Biochemist: The target is a type II toxin-antitoxin system HicB family antitoxin from an Anaerolineae bacterium, possibly just one domain: MNNNPQHDLAYYLTLPYTIEVIADEDGGWFVHIPLLEGCMSQGDTWEEVLEMINDAKEGWLWVALKYGHIIPEPSVIEMQALQVE

The starting nanobody, numbered sequentially along its chain, is: QVQLVESGGGLVQPGGSLRLSCAASGFTSRMRYMGWFRQDPGKEREFVAALAVKYGIAAYADSVKGRFTISRDNAKNTLYLQMNNPKPEDTAVYYCARLSGKYVVPPGVTADYWGQGTQVTVSS

The two are predicted to dock like this:
Amino acid sequence: MNNNPQHDLAYYLTLPYTIEVIADEDGGWFVHIPLLEGCMSQGDTWEEVLEMINDAKEGWLWVALKYGHIIPEPSVIEMQALQVE
Amino acid sequence: QVQLVESGGGLVQPGGSLRLSCAASGFTSRMRYMGWFRQDPGKEREFVAALAVKYGIAAYADSVKGRFTISRDNAKNTLYLQMNNPKPEDTAVYYCARLSGKYVVPPGVTADYWGQGTQVTVSS
Repeated sequence: MNNNPQHDLAYYLTLPYTIEVIADEDGGWFVHIPLLEGCMSQGDTWEEVLEMINDAKEGWLWVALKYGHIIPEPSVIEMQALQVE
Repeated sequence: QVQLVESGGGLVQPGGSLRLSCAASGFTSRMRYMGWFRQDPGKEREFVAALAVKYGIAAYADSVKGRFTISRDNAKNTLYLQMNNPKPEDTAVYYCARLSGKYVVPPGVTADYWGQGTQVTVSS
């Protein structure tokens, strides 16, 4: 049961966190979510790395909620830009 | 034969600085993530810092943020931990590690290779 008056995991999973993607010329992909320090992954195919960063994001948020860490949110300007664009 | 060899440990005064090195050899695959851990006697190893080696993106334990910096020498297979303004509570055996798996975030971080450790003692 979630008794936190602020937010739960489902809320944070809806937020438009920027994912930075870097194609490696040696093959593969590196991805990370800059706002969520340490939330990063890499893989050899695009499908693999996308699945892994989404899994890493969920794990990062779950741990932060479990231990009461501060979870940064995308700025209001970033949220409005995604809706207008 | 895979080896990680730490060096640079020793006695340091509070407010001073110390740089640890980790020489890596015998790896046939790319070292994508590397990290530092530390261990007090009678306790489990504690995450200190991790580096996505190719891109230089780091993560730090809260207890060391702003004081320690993880880095790598691009010309050598060497990982560094720069320890600025050390405190007595930083006294520990420090281990270099190659991180395994998909994540580099605590507590989900794991390692598949470890060094033998180097002692750091911060005098009071």

Where is the site?

Structural biologist: It spans the target's strand residues Ile22, Asp24, Phe30, His32 and Cys39 to Gln42, loop residues including Asp26, Glu37, Gly38 and Asp44, and helical positions from Glu48 to Val63. Every structure and binding outcome here is a model's prediction, not a measurement.

Biochemist: Round one changes tyrosine 55 to aspartate and isoleucine 57 to valine, both in CDR2.

Structural biologist: The variant ranks lower, so the start remains the incumbent. The model places neither reliably on the target, leaving no contacts to explain the difference.

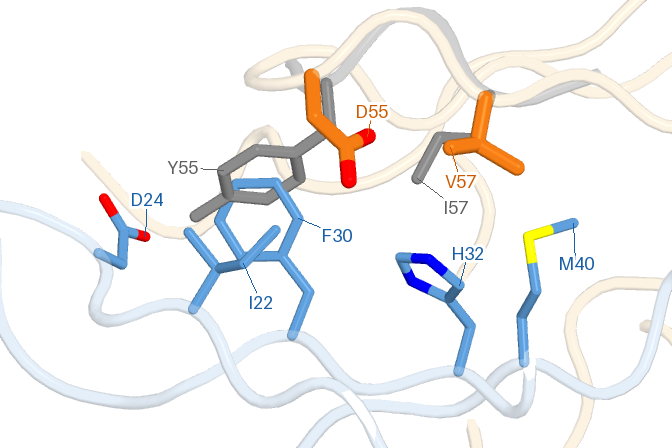
Changes at binder positions 55 and 57 near target Ile22, Asp24 and Phe30, with old side chains gray, new ones orange and target residues blue. The close-ups each come from a single predicted structure, whose polar contacts are dashed; the text goes by what most predictions agree on, which may be fewer bonds.

Biochemist: What about phenylalanine for tyrosine 33, in CDR1?

Structural biologist: That is a better predicted binder and becomes the incumbent. A defined pose emerges, with Phe33 against the target's Phe30, Met40 and Gln42. Only a hydroxyl has gone, suggesting that this largely greasy patch prefers a nonpolar ring.

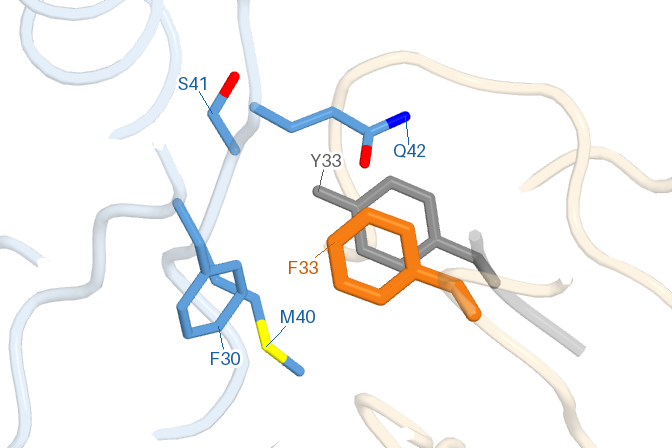
Tyrosine 33 to phenylalanine, beside target Phe30, Met40 and Gln42.

Biochemist: Next, arginine 30 to tyrosine in CDR1, with tyrosine 55 to valine.

Structural biologist: The ranking is essentially unchanged, and the incumbent stays. Arg30's salt bridge to target Asp24 gives way to a glancing contact, while Val55 covers the target's Ile22 and Phe30 as tyrosine does. Neither original side chain seems essential at this stage.

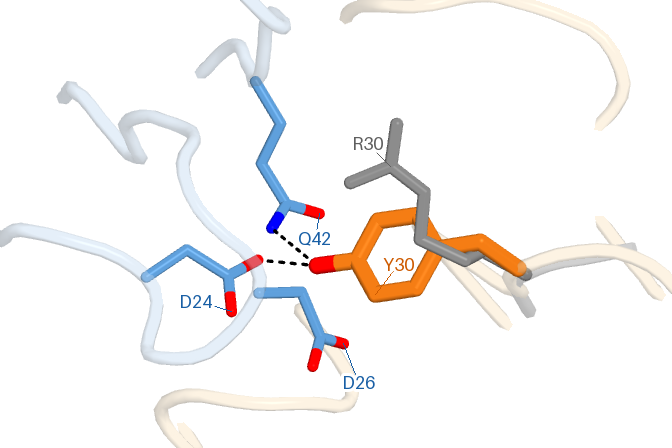
Arginine 30 to tyrosine near target Asp24 and Asp26, the old binder overlaid on the new pose.

Biochemist: And phenylalanine 33 back to tyrosine, tyrosine 55 to asparagine, and CDR3's proline 107 to serine?

Structural biologist: The modelled interface deteriorates, and the pose becomes uncertain. All three changes add polarity at hydrophobic contacts, including Pro107's with target Val63. Round two makes the restored hydroxyl a suspect, though the others may contribute.

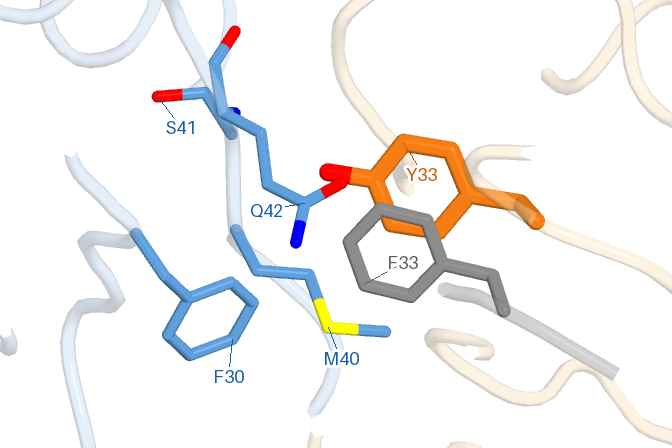
Phenylalanine 33 to tyrosine, near target Phe30, Met40 and Gln42.

Biochemist: Within CDR2, how do alanine 52 to leucine and tyrosine 55 to phenylalanine fare?

Structural biologist: The pair is less likely to bind, by the model, and has no dependable pose. Both original residues lie against target Phe30. Leucine may be too bulky for alanine's space, but its effect can't be separated from the lost hydroxyl.

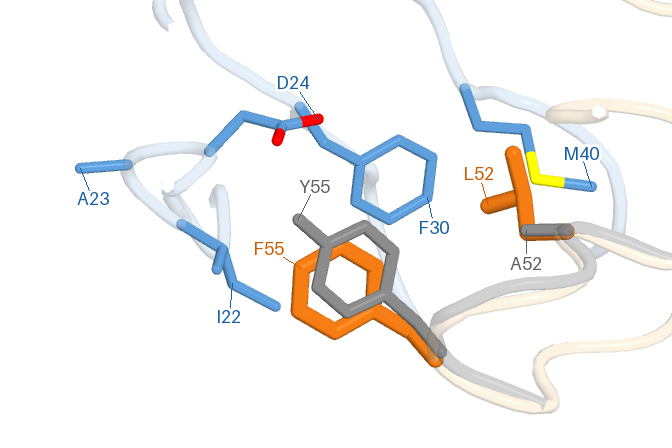
Changes at 52 and 55 near target Ile22 and Phe30, the variant overlaid on the earlier pose.

Biochemist: Round six takes lysine 54 to aspartate in CDR2 and tyrosine 103 to serine in CDR3.

Structural biologist: This ranks higher and takes over as incumbent. Tyr103 leans on the target's helical Ala56, whereas Ser103 hydrogen-bonds to strand residue Ser41, and binder Lys102 gains a salt bridge to target Asp44. Position 54 loses its bridges to the target's Asp24 and Glu25, so serine is the likelier contributor.

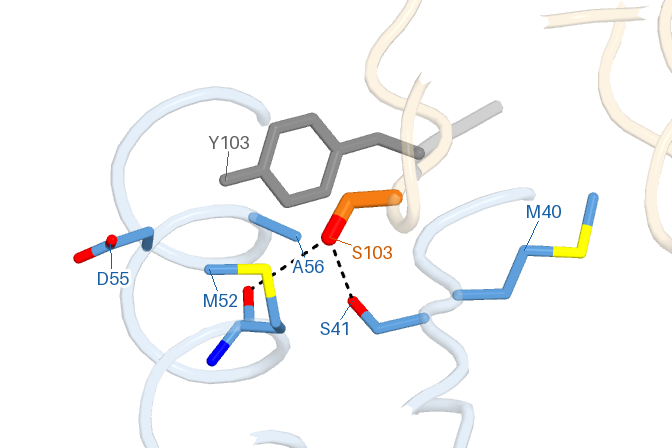
Tyrosine 103 to serine, near target Ser41 and Ala56.

Biochemist: Then aspartate 54 returns to lysine, alongside isoleucine 57 to valine.

Structural biologist: The modelled interface improves, and both changes carry forward. Aspartate has no lasting partner, but lysine pairs with the target's Asp24 and Asp26. Binder Arg30 leaves those acids for target Asp44 and the Gly27 backbone. Val57 keeps isoleucine's contacts with target Phe30, His32 and Met40, so the restored positive charge is the more plausible cause.

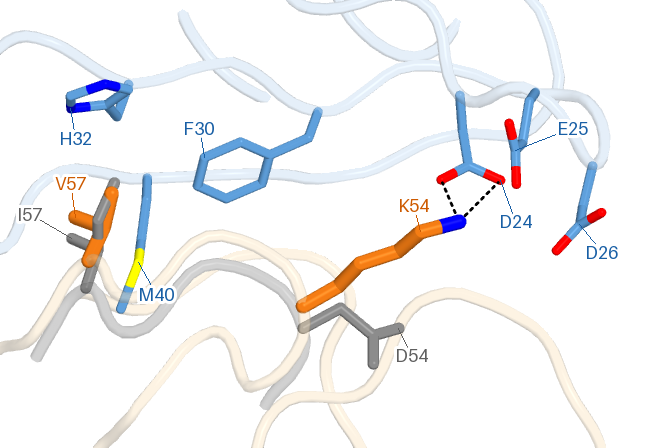
Changes to Lys54 and Val57, near target Asp24, Asp26, Phe30 and Met40.

Biochemist: In CDR3, what of glycine 101 to aspartate with proline 107 to glycine?

Structural biologist: Expect a weaker binder. Gly101's faint contact with target Gln42 disappears, as does Pro107's packing against target Val63. Glycine may loosen the loop, and another acid may suit this acidic target poorly.

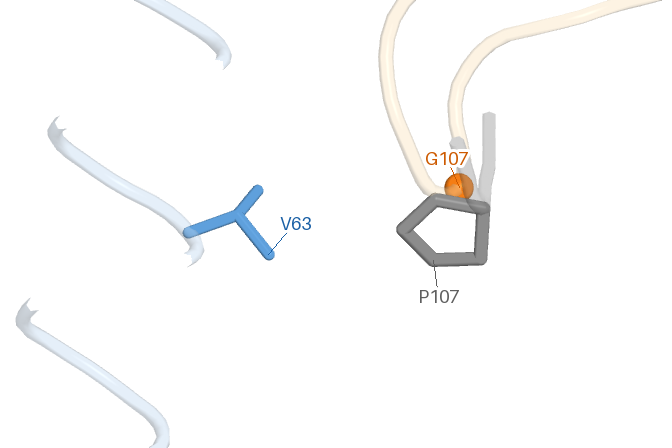
Proline 107 to glycine, beside target Val63.

Biochemist: Suppose phenylalanine 33 becomes methionine and serine 103 becomes glycine.

Structural biologist: That ranks far lower. Phenylalanine reaches the target's Phe30, Met40, Ser41 and Gln42, while methionine keeps only Met40. Glycine cannot make serine's hydrogen bond to target Ser41, and binder Lys102 loses its backbone bond to Gln42. Two anchors appear to weaken together.

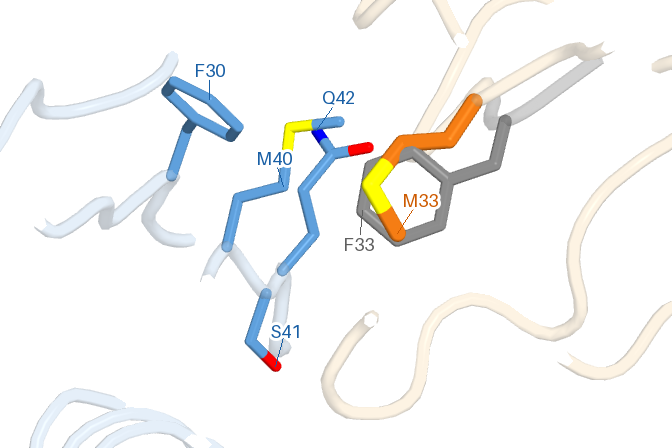
Phenylalanine 33 to methionine, near target Phe30, Met40 and Gln42.

Biochemist: How about phenylalanine 33 to serine, with CDR2's alanine 50 to phenylalanine?

Structural biologist: It is a much poorer predicted binder, with no trustworthy pose. Ala50 only grazes target Met40, and a ring there evidently doesn't make up for the one removed at 33. It may also crowd the interface.

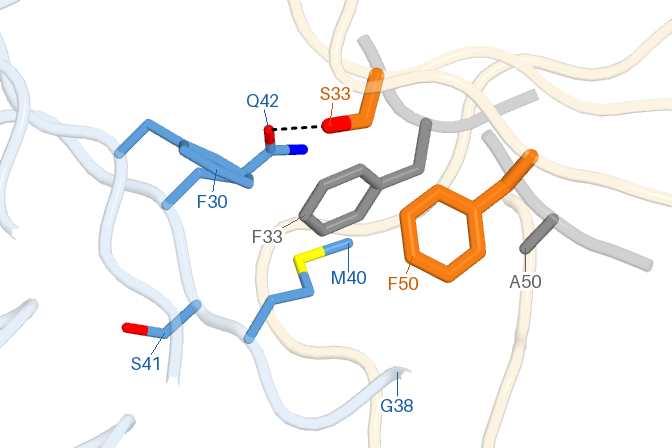
Changes to Ser33 and Phe50, near target Phe30 and Met40.

Biochemist: Round eleven has serine 103 to leucine and proline 106 to tryptophan, both in CDR3.

Structural biologist: The design ranks lower. Leu103 touches the target's Ser41 and Ala56, and position 106 trades a slight contact with target Val63 for packing on Trp60. But serine's hydrogen bond is gone, and the added bulk apparently doesn't compensate.

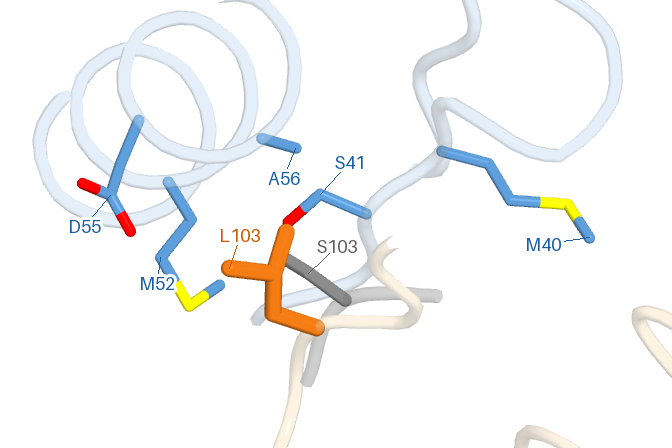
Serine 103 to leucine, near target Ser41 and Ala56.

Biochemist: And tyrosine 55 to histidine, with CDR3's valine 104 to threonine?

Structural biologist: The modelled interface deteriorates sharply, which the local contacts hardly explain. His55 keeps tyrosine's packing and its hydrogen bond to target Asp24, and Thr104 adds bonds to the target backbone. Elsewhere, the binder's Lys54 loses target Asp26 and Ser103 loses its Ser41 bond. Burying more polar groups may be costly.

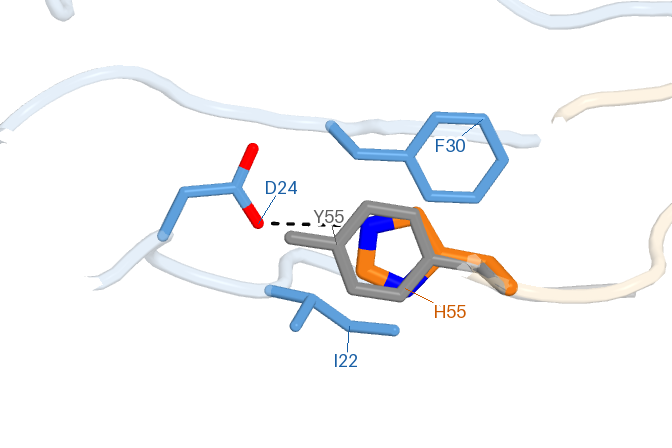
Tyrosine 55 to histidine, near target Ile22, Asp24 and Phe30.

Biochemist: What does valine 104 to leucine do alone?

Structural biologist: It gives a poorer predicted binder, so the round-seven incumbent stands. Both residues pack against target Met40 and pair with its backbone. However, binder Ala59 loses target Gly38 and Ser103 loses packing on Ser41, perhaps because the longer side chain shifts the fit.

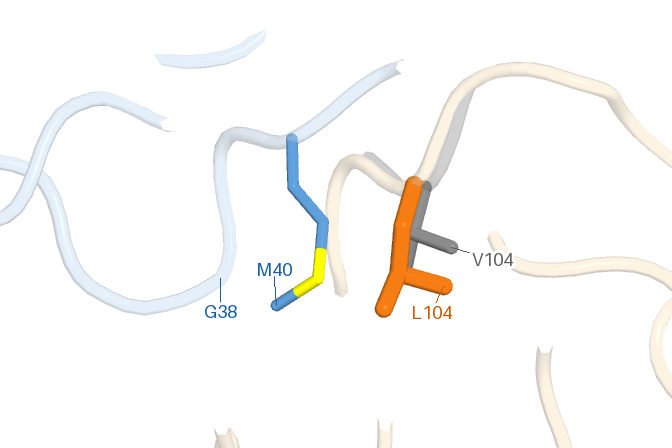
Valine 104 to leucine, beside target Gly38 and Met40.

Biochemist: Now tyrosine 55 to valine, alanine 58 to histidine in CDR2, and glycine 101 to valine.

Structural biologist: By the model, binding is far less likely. Val55 keeps the packing but not the bond to target Asp24, and the other two only brush the target. Binder Lys102 loses its backbone bond to Gln42 and its packing on Glu48. Since Val55 is tolerated in round three, I suspect the bulk at 58 or 101.

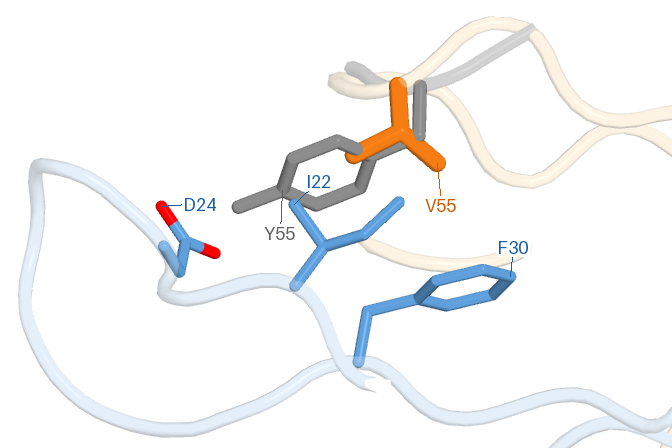
Tyrosine 55 to valine, near target Ile22, Asp24 and Phe30.

Biochemist: What if valine 104, proline 106 and glycine 108, all in CDR3, become leucine?

Structural biologist: We get a stronger expected binder and a new incumbent. Leu106 packs against the target's Glu37 and Gly38 and bonds to the Gly38 backbone, using an amide hydrogen that proline lacks. Leu108 reaches target Val63, where glycine has no stable contact. Leu104 keeps Met40, but ranks lower alone, so the gain probably comes from the other two or the combination.

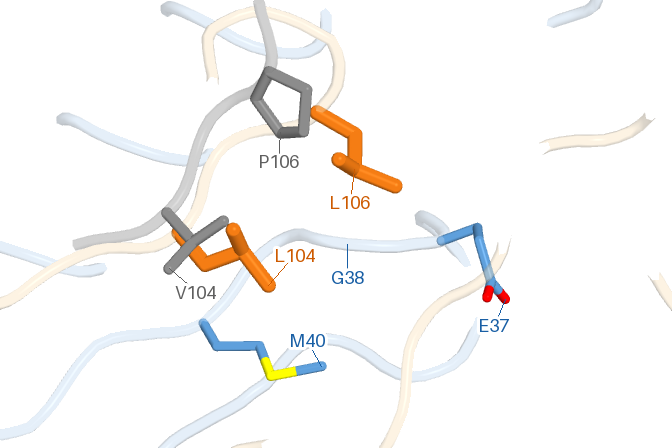
Leucines at 104 and 106, beside target Glu37, Gly38 and Met40.

Biochemist: Next come alanine 59 to histidine in CDR2, serine 103 to aspartate, and proline 107 to glycine.

Structural biologist: The ranking falls steeply, and the model cannot settle on a pose. The original residues meet the target's Glu37, Ser41 and Val63, respectively. Burying a charge at 103 could be expensive, but any of the three might be responsible.

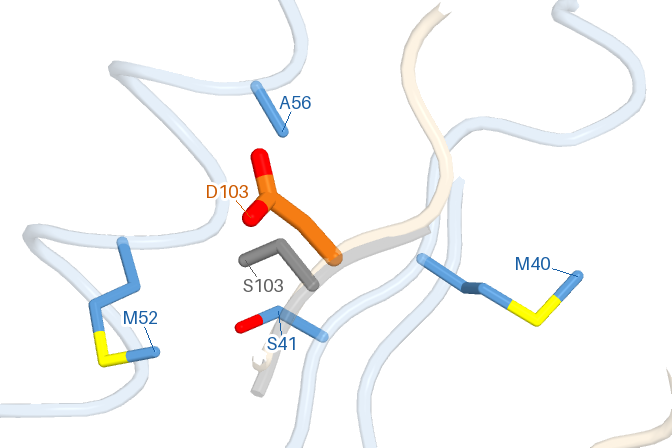
Serine 103 to aspartate, near target Ser41 and Met52.

Biochemist: And methionine 31 to glutamine in CDR1, with alanine 58 to proline?

Structural biologist: Predicted binding is about level, so the incumbent holds. Gln31 just reaches target Gln42, and Pro58, like alanine, skims Glu37 and Met40. Both seem peripheral, though the binder's Arg30 and Arg32 lose contacts.

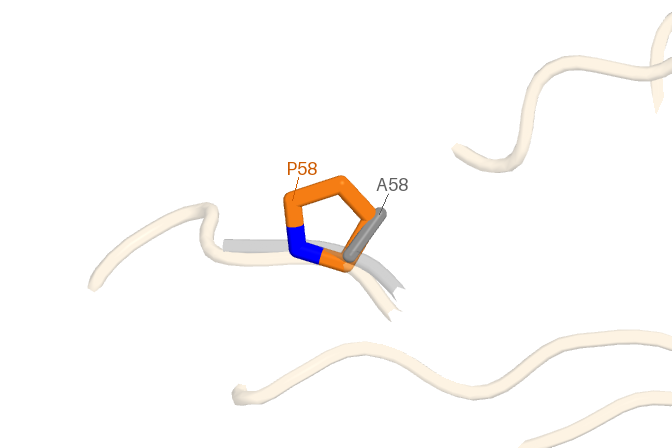
Alanine 58 to proline, with no target residue near enough to draw.

Biochemist: Take alanine 58 to isoleucine, alanine 59 to tryptophan, and leucine 106 to tryptophan.

Structural biologist: That should be a much weaker binder, the model says. Trp59 spreads over the target's Glu37, Gly38 and Met40, but Ile58 finds no steady partner, and Trp106 loses leucine's packing and backbone bond. The two large rings may be competing for room.

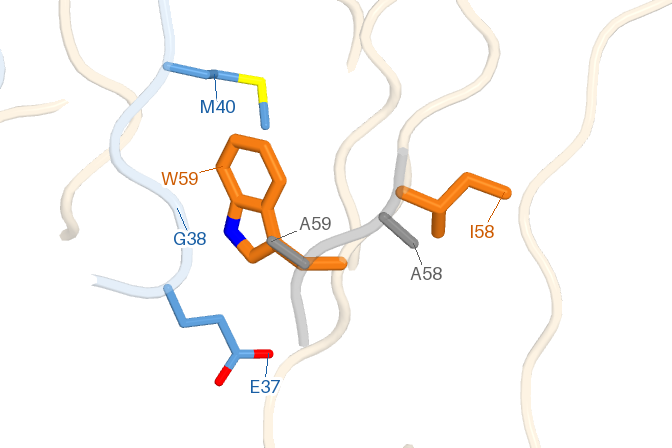
Changes to Ile58 and Trp59, near target Glu37, Gly38 and Met40.

Biochemist: What about alanine 59 to serine with leucine 106 to methionine?

Structural biologist: It ranks lower and isn't kept. Ser59 still meets target Glu37, and Met106 retains the Gly38 backbone bond but no longer packs on Glu37. Leucine's branched shape may fit better, though serine could share the blame.

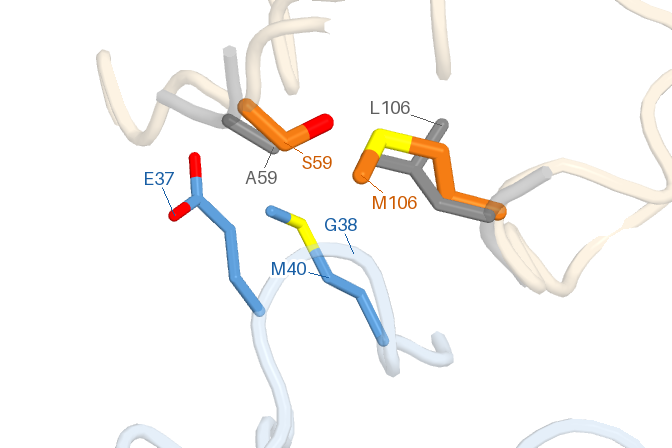
Changes to Ser59 and Met106, near target Glu37 and Gly38.

Biochemist: Which design comes out best overall?

Structural biologist: The one from round fifteen, ranking far above the start with a confidently predicted interface. It carries Phe33, Val57, Ser103, Leu104, Leu106 and Leu108: QVQLVESGGGLVQPGGSLRLSCAASGFTSRMRFMGWFRQDPGKEREFVAALAVKYGVAAYADSVKGRFTISRDNAKNTLYLQMNNPKPEDTAVYYCARLSGKSLVLPLVTADYWGQGTQVTVSS

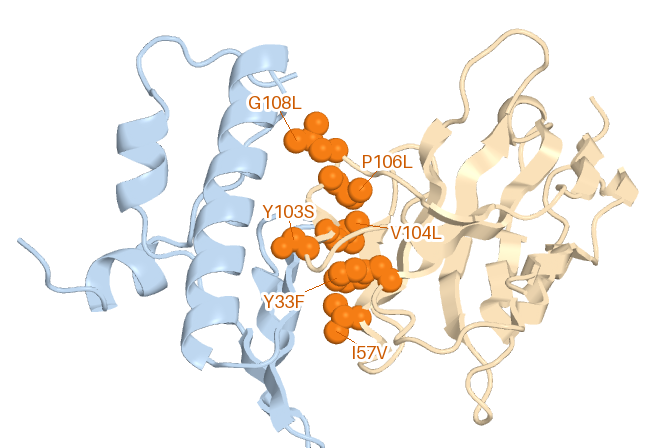
The final complex, target pale blue and binder pale orange, with changed side chains as orange spheres.

Biochemist: So what does this target want?

Structural biologist: The predictions favor a CDR3 that runs along the target's strand, with binder residues 102, 104 and 106 making backbone bonds to Gln42, Met40 and Gly38. They favor a small hydroxyl at 103 for target Ser41, leucine at 106, and nonpolar Val105, Pro107 and Leu108 against the target's helical Ala56, Trp60 and Val63. Leucine at 104 is supported only in that company.

Around the target's Ile22, Phe30 and Met40, they favor phenylalanine at binder position 33, supported by Ala52, Tyr55 and Val57. The target's acids are met by positive charges: Lys54 for Asp24 and Asp26, Arg30 for Asp44, Lys102 for Glu48, and framework Lys65 for Glu37.

Avoid tyrosine at 33 or losing its ring. The warnings against polar replacements at 55 and 104, glycine at 107, tryptophan at 106, and bulk at 50, 52, 59 or 101 are more tentative, since each comes with other changes.